# Replacements in a minibinder for an ArsR-type protein

The target is an HTH arsR-type domain-containing protein from unclassified Actinomycetota.

Target sequence: MKEDRQRYALHAAVFAALSNPTRHELMHLLCKGPRNPSELAEALEVSRPNVSQHLALLQREGLVKRSRQGGRVLWEVVDPRLSQACELIDEILTRQLAHKVEVLEK

Starting binder sequence: SKAKDAIREVAEKIKSMKKAEIFDYIEEVAGEAEEAMETAGGEERRELEFLSDVLTAMLLDENNDFVGVANRALQ

Folding the sequences together gives this model.
């Protein structure tokens, strides 16, 4: 049906937004709690404009948002279930890495 | 327009700021615009969206040409 294909296109847009390694790491950091852009730039070892580019893309896809606390801007995930998704992906990758190590050690 | 007036004010204010201060200031103004959009409709919302788009373009500029981005938007 057309609605089902539209939905998968939306899913693909979200996965495309997370396909960049730096953007994926940024998402993971925000899943642990709100961060200001300078903290993100330092943690990712990238420029401030680069962090802003990644945040703008994630925001456009509805994954992150700004919040304002005491005159400071923080970025945070839109939905706490994104933290659960990050954990599941991490678990899957950890299992796959352990498998690859076993194959190499044989 | 109100959006263009806000852009002019941002462009003027940042001329006396260090680069790190400019980023923080633009982030704050962008956050204020987003907050205002939550309750805005019609022309006011369109003005806030334009302002937000320009502020975002300033933040994304890899050459840190904040004033240049603002001036192009004012044309």
């Amino acid at each position: 049906m057309k609605e089902d294909r539209q939905r998968y296109a939306l899913h693909a847009a979200v996965f495309a937004a997370l396909s960049n390694p730096t953007r994926h790491e940024l998402m993971h950091l925000l899943c642990k709690g709100p961060r200001n852009p300078s903290e993100l730039a330092e943690a990712l070892e990238v420029s401030r404009p680069n962090v802003s580019q990644h945040l703008a893309l994630l925001q456009r896809e509805g994954l992150v948002k700004r919040s304002r606390q005491g005159g400071r801007v923080l970025w945070e995930v839109v939905d706490p279930r994104l933290s659960q998704a990050c954990e599941l992906i991490d678990e899957i990758l950890t299992r796959q890495l352990a498998h690859k190590v076993e194959v190499l050690e044989k | 327009s109100k959006a263009k007036d806000a852009i002019r004010e941002v462009a003027e204010k940042i001329k006396s700021m260090k680069k790190a201060e400019i980023f923080d200031y633009i982030e704050e103004v962008a956050g204020e615009a987003e907050e205002a959009m939550e309750t805005a409709g019609g022309e006011e919302r369109r003005e806030l969206e334009f302002l937000s788009d320009v502020l975002t373009a300033m933040l994304l500029d890899e050459n840190n040409d904040f004033v240049g981005v603002a001036n192009r938007a004012l044309q």

All structures and binding changes described here are computed predictions rather than experimental observations.

## E27I and L59F

What do these hydrophobic replacements in helices 2 and 3 do?

Computed binding goes down sharply, so the starting design remains the template. Binder Glu27 forms salt bridges with target Arg48 and Arg66, which isoleucine cannot make, while binder Leu59 only grazes the target. The variant has no reliable pose, so lost charge pairing is only a likely cause.

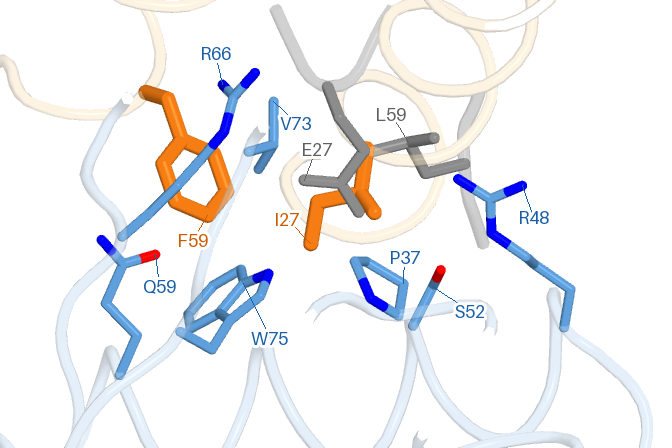
E27I and L59F with target Arg48, Ser52 and Arg66, with old side chains gray, new ones orange and target residues blue. Throughout, dashed lines are the polar contacts of just the one model drawn; the text goes by what most predictions agree on, which may be fewer bonds.

## F23Y and G31L

How does helix 2 take an added hydroxyl and a leucine?

Predicted affinity is lower, and neither replacement is kept. Binder Phe23 rests against target Arg48 and Pro49, and binder Gly31 lies near target Arg66 and Arg68. Either addition might crowd the interface, but the new contacts are uncertain.

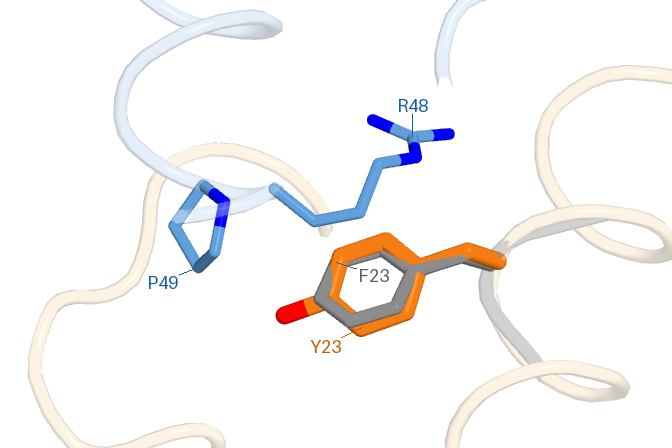
F23Y laid onto the template's pose, with target Arg48 and Pro49.

## D24I and E27I

What if two acids in helix 2 become isoleucines?

This is predicted to destabilize the complex greatly, and the template stands. Binder Asp24 merely brushes target Ser38. The trial yields no dependable pose, but losing binder Glu27's salt bridges is again a plausible cause.

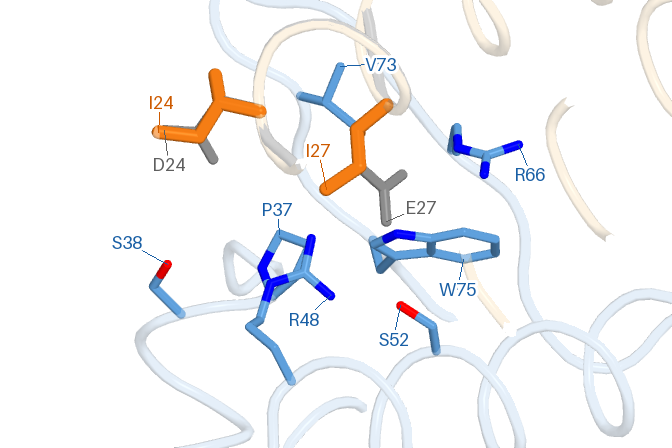
D24I and E27I laid onto the template's pose, with target Ser38, Arg48 and Arg66.

## A30W and E34W

How do two tryptophans fare midway along helix 2?

Computed binding falls steeply, and both are dropped. Binder Glu34 hydrogen-bonds to target Gln59 and pairs with target Arg66, which binder Ala30 lightly touches. Bulky, uncharged rings probably disrupt this arrangement, though their placement is unresolved.

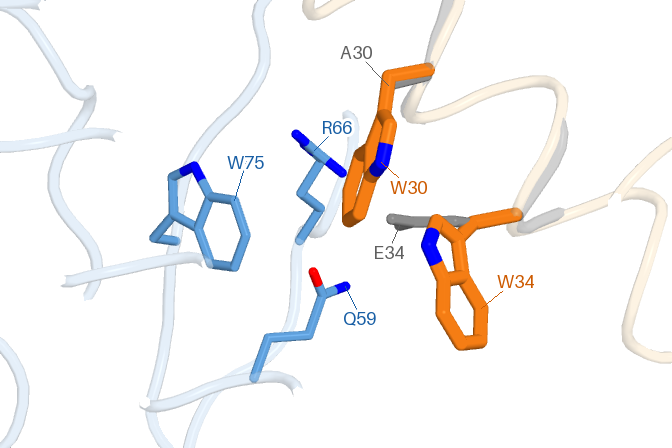
A30W and E34W laid onto the template's pose, with target Gln59, Arg66 and Trp75.

## F23E and E34Y

What if acidic and aromatic side chains trade places in helix 2?

Predicted affinity is much lower, leaving the template unchanged. The binder gives up both its ring against target Pro49 and an acid facing target Arg66. Without a trustworthy pose, either loss could be responsible.

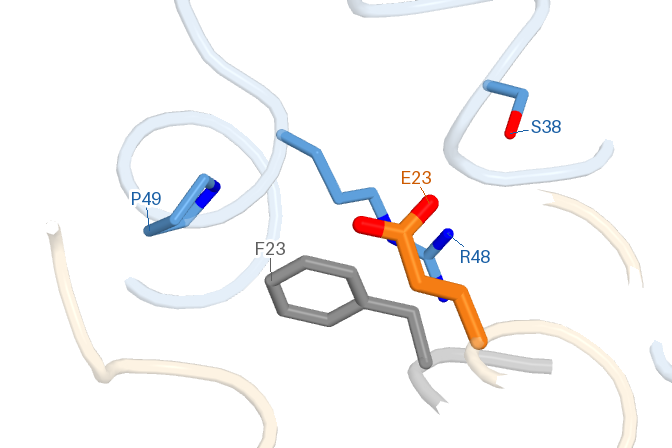
F23E with target Ser38, Arg48 and Pro49.

## F23G and E34Y

And if glycine at position 23 accompanies that tyrosine?

Computed binding again goes far down, and the template stays. Glycine offers no side chain for packing and tends to loosen helices. No clear pose emerges, and the shared E34Y may contribute to both drops.

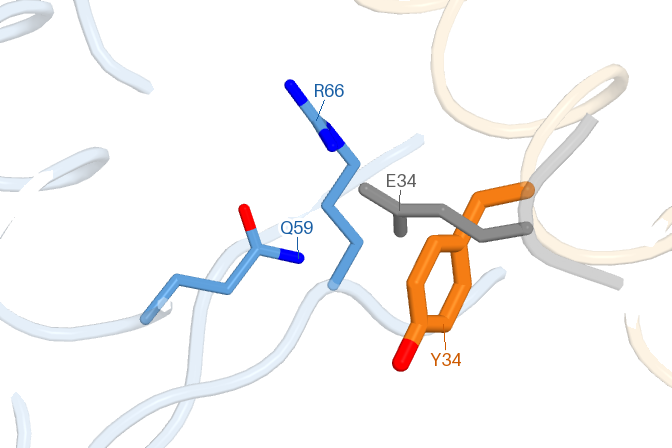
E34Y with target Gln59 and Arg66.

## E32W and E35W

What do tryptophans do late in helix 2?

They are predicted to destabilize the complex severely and are discarded. Binder Glu32 and Glu35 both form salt bridges with target Arg68. Removing their charges may explain why the variant finds no convincing position.

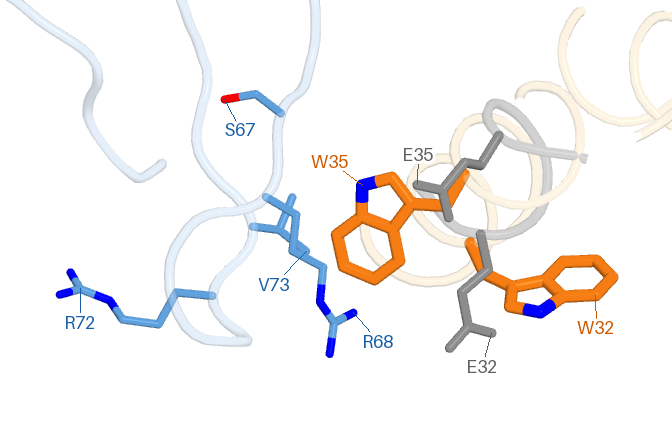
E32W and E35W with target Arg68, Arg72 and Val73.

## E34P and L59F

What follows from proline in helix 2 and phenylalanine in helix 3?

Predicted affinity is far lower, so neither carries forward. Proline cannot reproduce binder Glu34's polar bonds to target Gln59 and Arg66, and it may kink the helix. The pose is uncertain, as is phenylalanine's share of the loss.

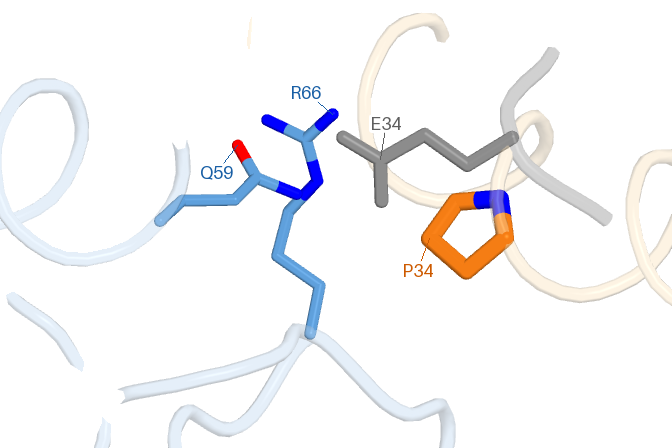
E34P with target Gln59 and Arg66.

## E28G and A30Q

What if helix 2 loses one side chain and lengthens another?

Computed binding goes down, and the template holds. Glycine removes binder Glu28's salt bridge to target Arg68, while glutamine may crowd target Arg66. No reliable pose distinguishes these explanations.

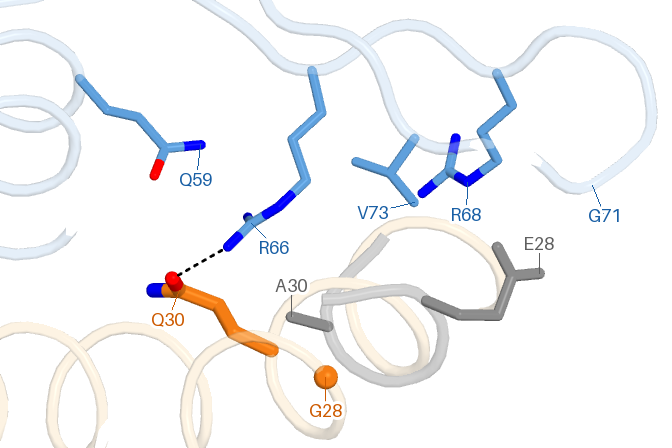
E28G and A30Q with target Gln59, Arg66 and Arg68.

## E27K and E28P

How do adjacent lysine and proline affect helix 2?

The pair is predicted to destabilize the complex strongly and is set aside. Binder Lys27 would bring positive charge toward target Arg48 and Arg66, while proline removes a partner of target Arg68. Repulsion and helix distortion are plausible, though the bound geometry is unresolved.

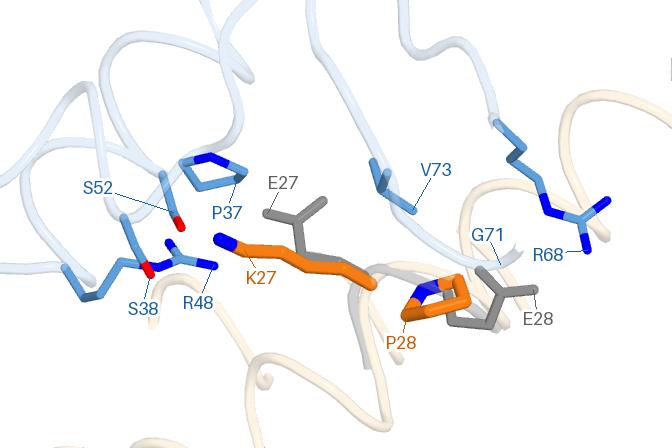
E27K and E28P laid onto the template's pose, with target Arg48, Arg68 and Val73.

## A30Y and N64Q

What comes of enlarging a helix 2 residue and a loop residue?

Predicted affinity is much lower, and the template is retained. Binder Ala30 and Asn64 only skim target Arg66 and Pro49, respectively. The new contacts are unclear, but a ring may not fit at position 30.

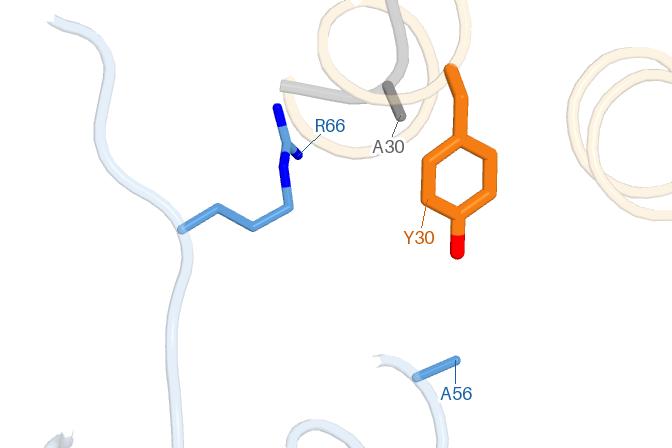
A30Y with target Ala56 and Arg66.

## E35G and L59P

How does the binder respond to glycine in helix 2 and proline in helix 3?

Computed binding drops heavily, and neither is adopted. Binder Glu35's bridge to target Arg68 is removed. Binder Leu59 hardly touches the target, so proline may act by disturbing its helix, though no firm pose supports this.

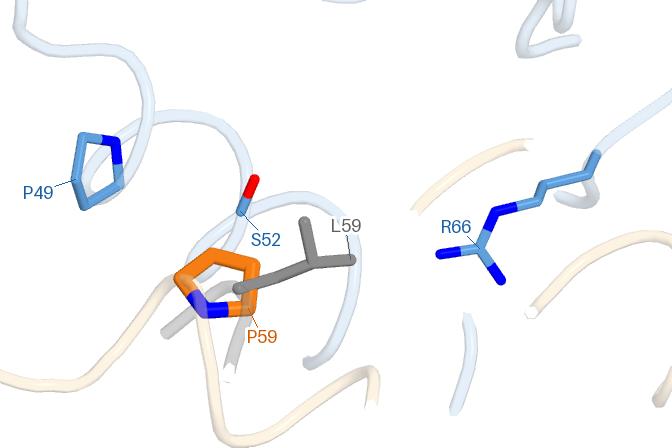
L59P laid onto the template's pose, with target Pro49, Ser52 and Arg66.

## E28D and E35K

What if one helix 2 acid shortens and another becomes basic?

Predicted affinity is far lower, so the template remains. Both original glutamates pair with target Arg68. Aspartate keeps the charge, whereas lysine could repel that arginine, although the variant cannot be placed reliably.

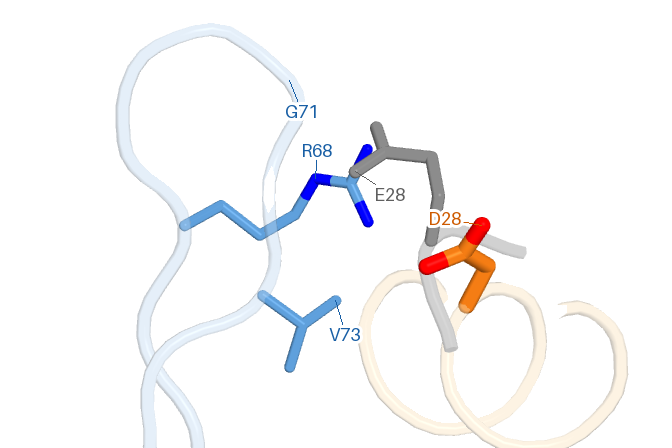
E28D with target Arg68, Gly71 and Val73.

## F23Y and E28D

What happens when these two conservative replacements meet in helix 2?

They are predicted to stabilize the complex, and this design becomes the template. Binder Tyr23 still lies against target Arg48 but loses phenylalanine's packing with target Pro49. Binder Asp28 preserves the salt bridge to target Arg68.

These contacts do not explain the gain, and neither replacement is tested alone. The result does suggest that their earlier partners, G31L and E35K, were liabilities.

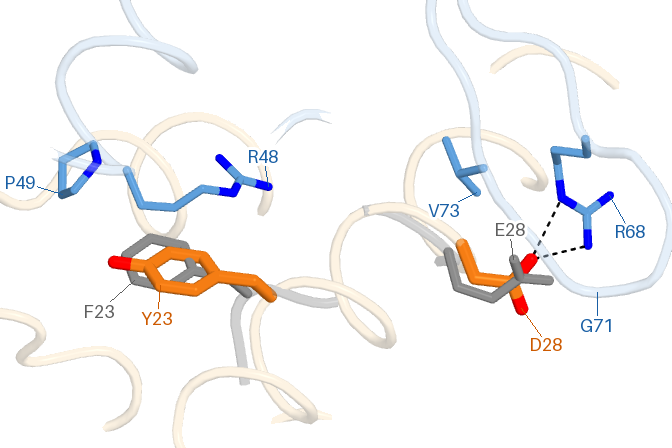
F23Y and E28D with target Arg48, Pro49 and Arg68.

## A30S and E32D

How do a small hydroxyl and a shorter acid fare in helix 2?

Computed binding goes down sharply, and both are rejected. In this template, binder Ala30 and Glu32 only graze target Arg66 and Arg68, respectively. Such light contacts leave the large drop unexplained, and the variant has no dependable pose.

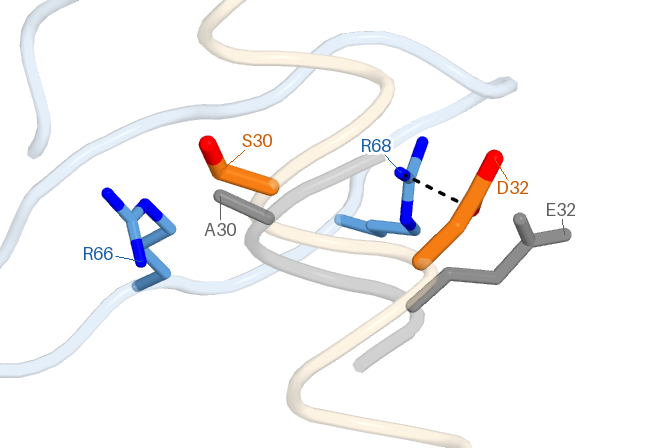
A30S and E32D with target Arg66 and Arg68.

## D61E and E62K

What do a longer acid and a charge reversal do in the loop after helix 3?

Predicted affinity is lower, and the template is unchanged. Binder position 61 brushes target Pro49 with either acid, while binder Lys62 packs against that proline more than glutamate does. Elsewhere, binder Glu27 loses its salt bridge to target Arg48, which may outweigh the added packing.

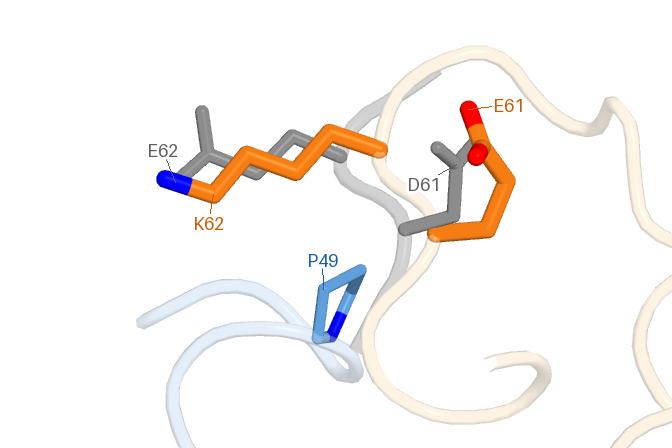
D61E and E62K with target Pro49.

## L60T and V67E

What if hydrophobic residues in helices 3 and 4 turn polar?

Computed binding goes up greatly, and both replacements are kept. Binder Thr60 retains leucine's packing against target Ser52 and Gln53 and adds a backbone hydrogen bond to Gln53. Binder Glu62 also gains a hydrogen bond to that glutamine, while binder Glu27 stops packing against target Pro37.

The smaller threonine may let the neighboring loop settle against this polar patch. Binder position 67 makes no lasting contact before or after, but its new charge could suit the arginine-rich site, so neither replacement earns sole credit.

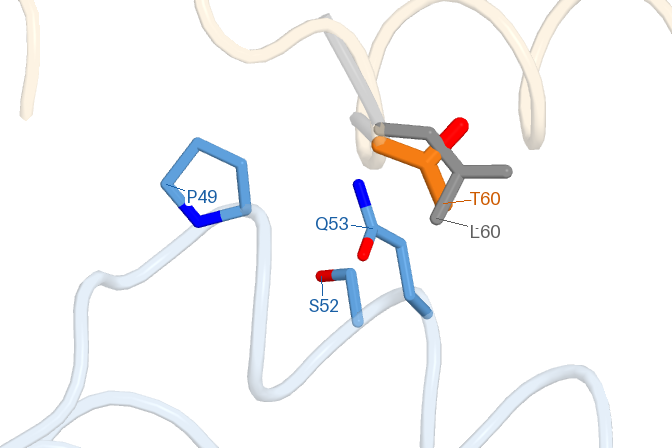
L60T with target Pro49, Ser52 and Gln53.

## F23Y, E28D, L60T and V67E together

The best design carries these four replacements, and its predicted affinity is much higher than the starting design's, with a confidently modelled interface.

Final binder sequence: SKAKDAIREVAEKIKSMKKAEIYDYIEDVAGEAEEAMETAGGEERRELEFLSDVLTAMLTDENNDFEGVANRALQ

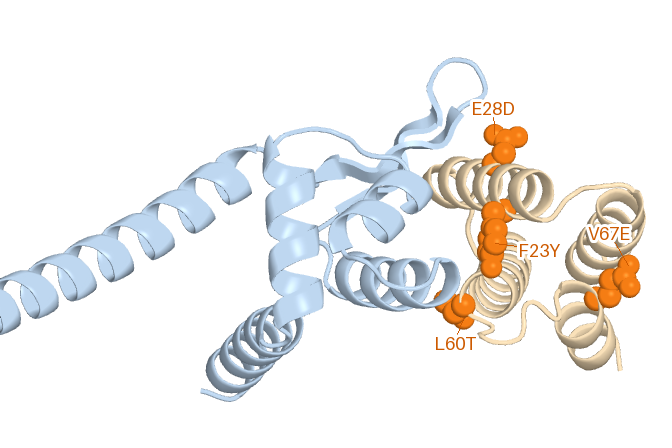
The whole final complex, with the target pale blue, the binder pale orange and side chains that differ from the start as orange spheres.

What does this target want from a binder?

The predictions favor an acidic face on helix 2 to match the target's arginines. Binder Glu27 bridges target Arg48 and Arg66, rests against target Val73 and hydrogen-bonds to target Trp75. Binder Glu34 engages target Gln59 and Arg66, while binder Asp28 and Glu35 pair with target Arg68.

They also favor an aromatic ring at binder position 23 against target Arg48, and polar partners for target Gln53, supplied by binder Thr60 and Glu62 in a design that also carries Glu67.

Because every trial pairs two replacements, the individual cautions are inferences. The predictions argue against neutralizing or reversing the interface acids, putting proline or glycine into the contacting helices, and enlarging binder Ala30, Gly31 or Leu59.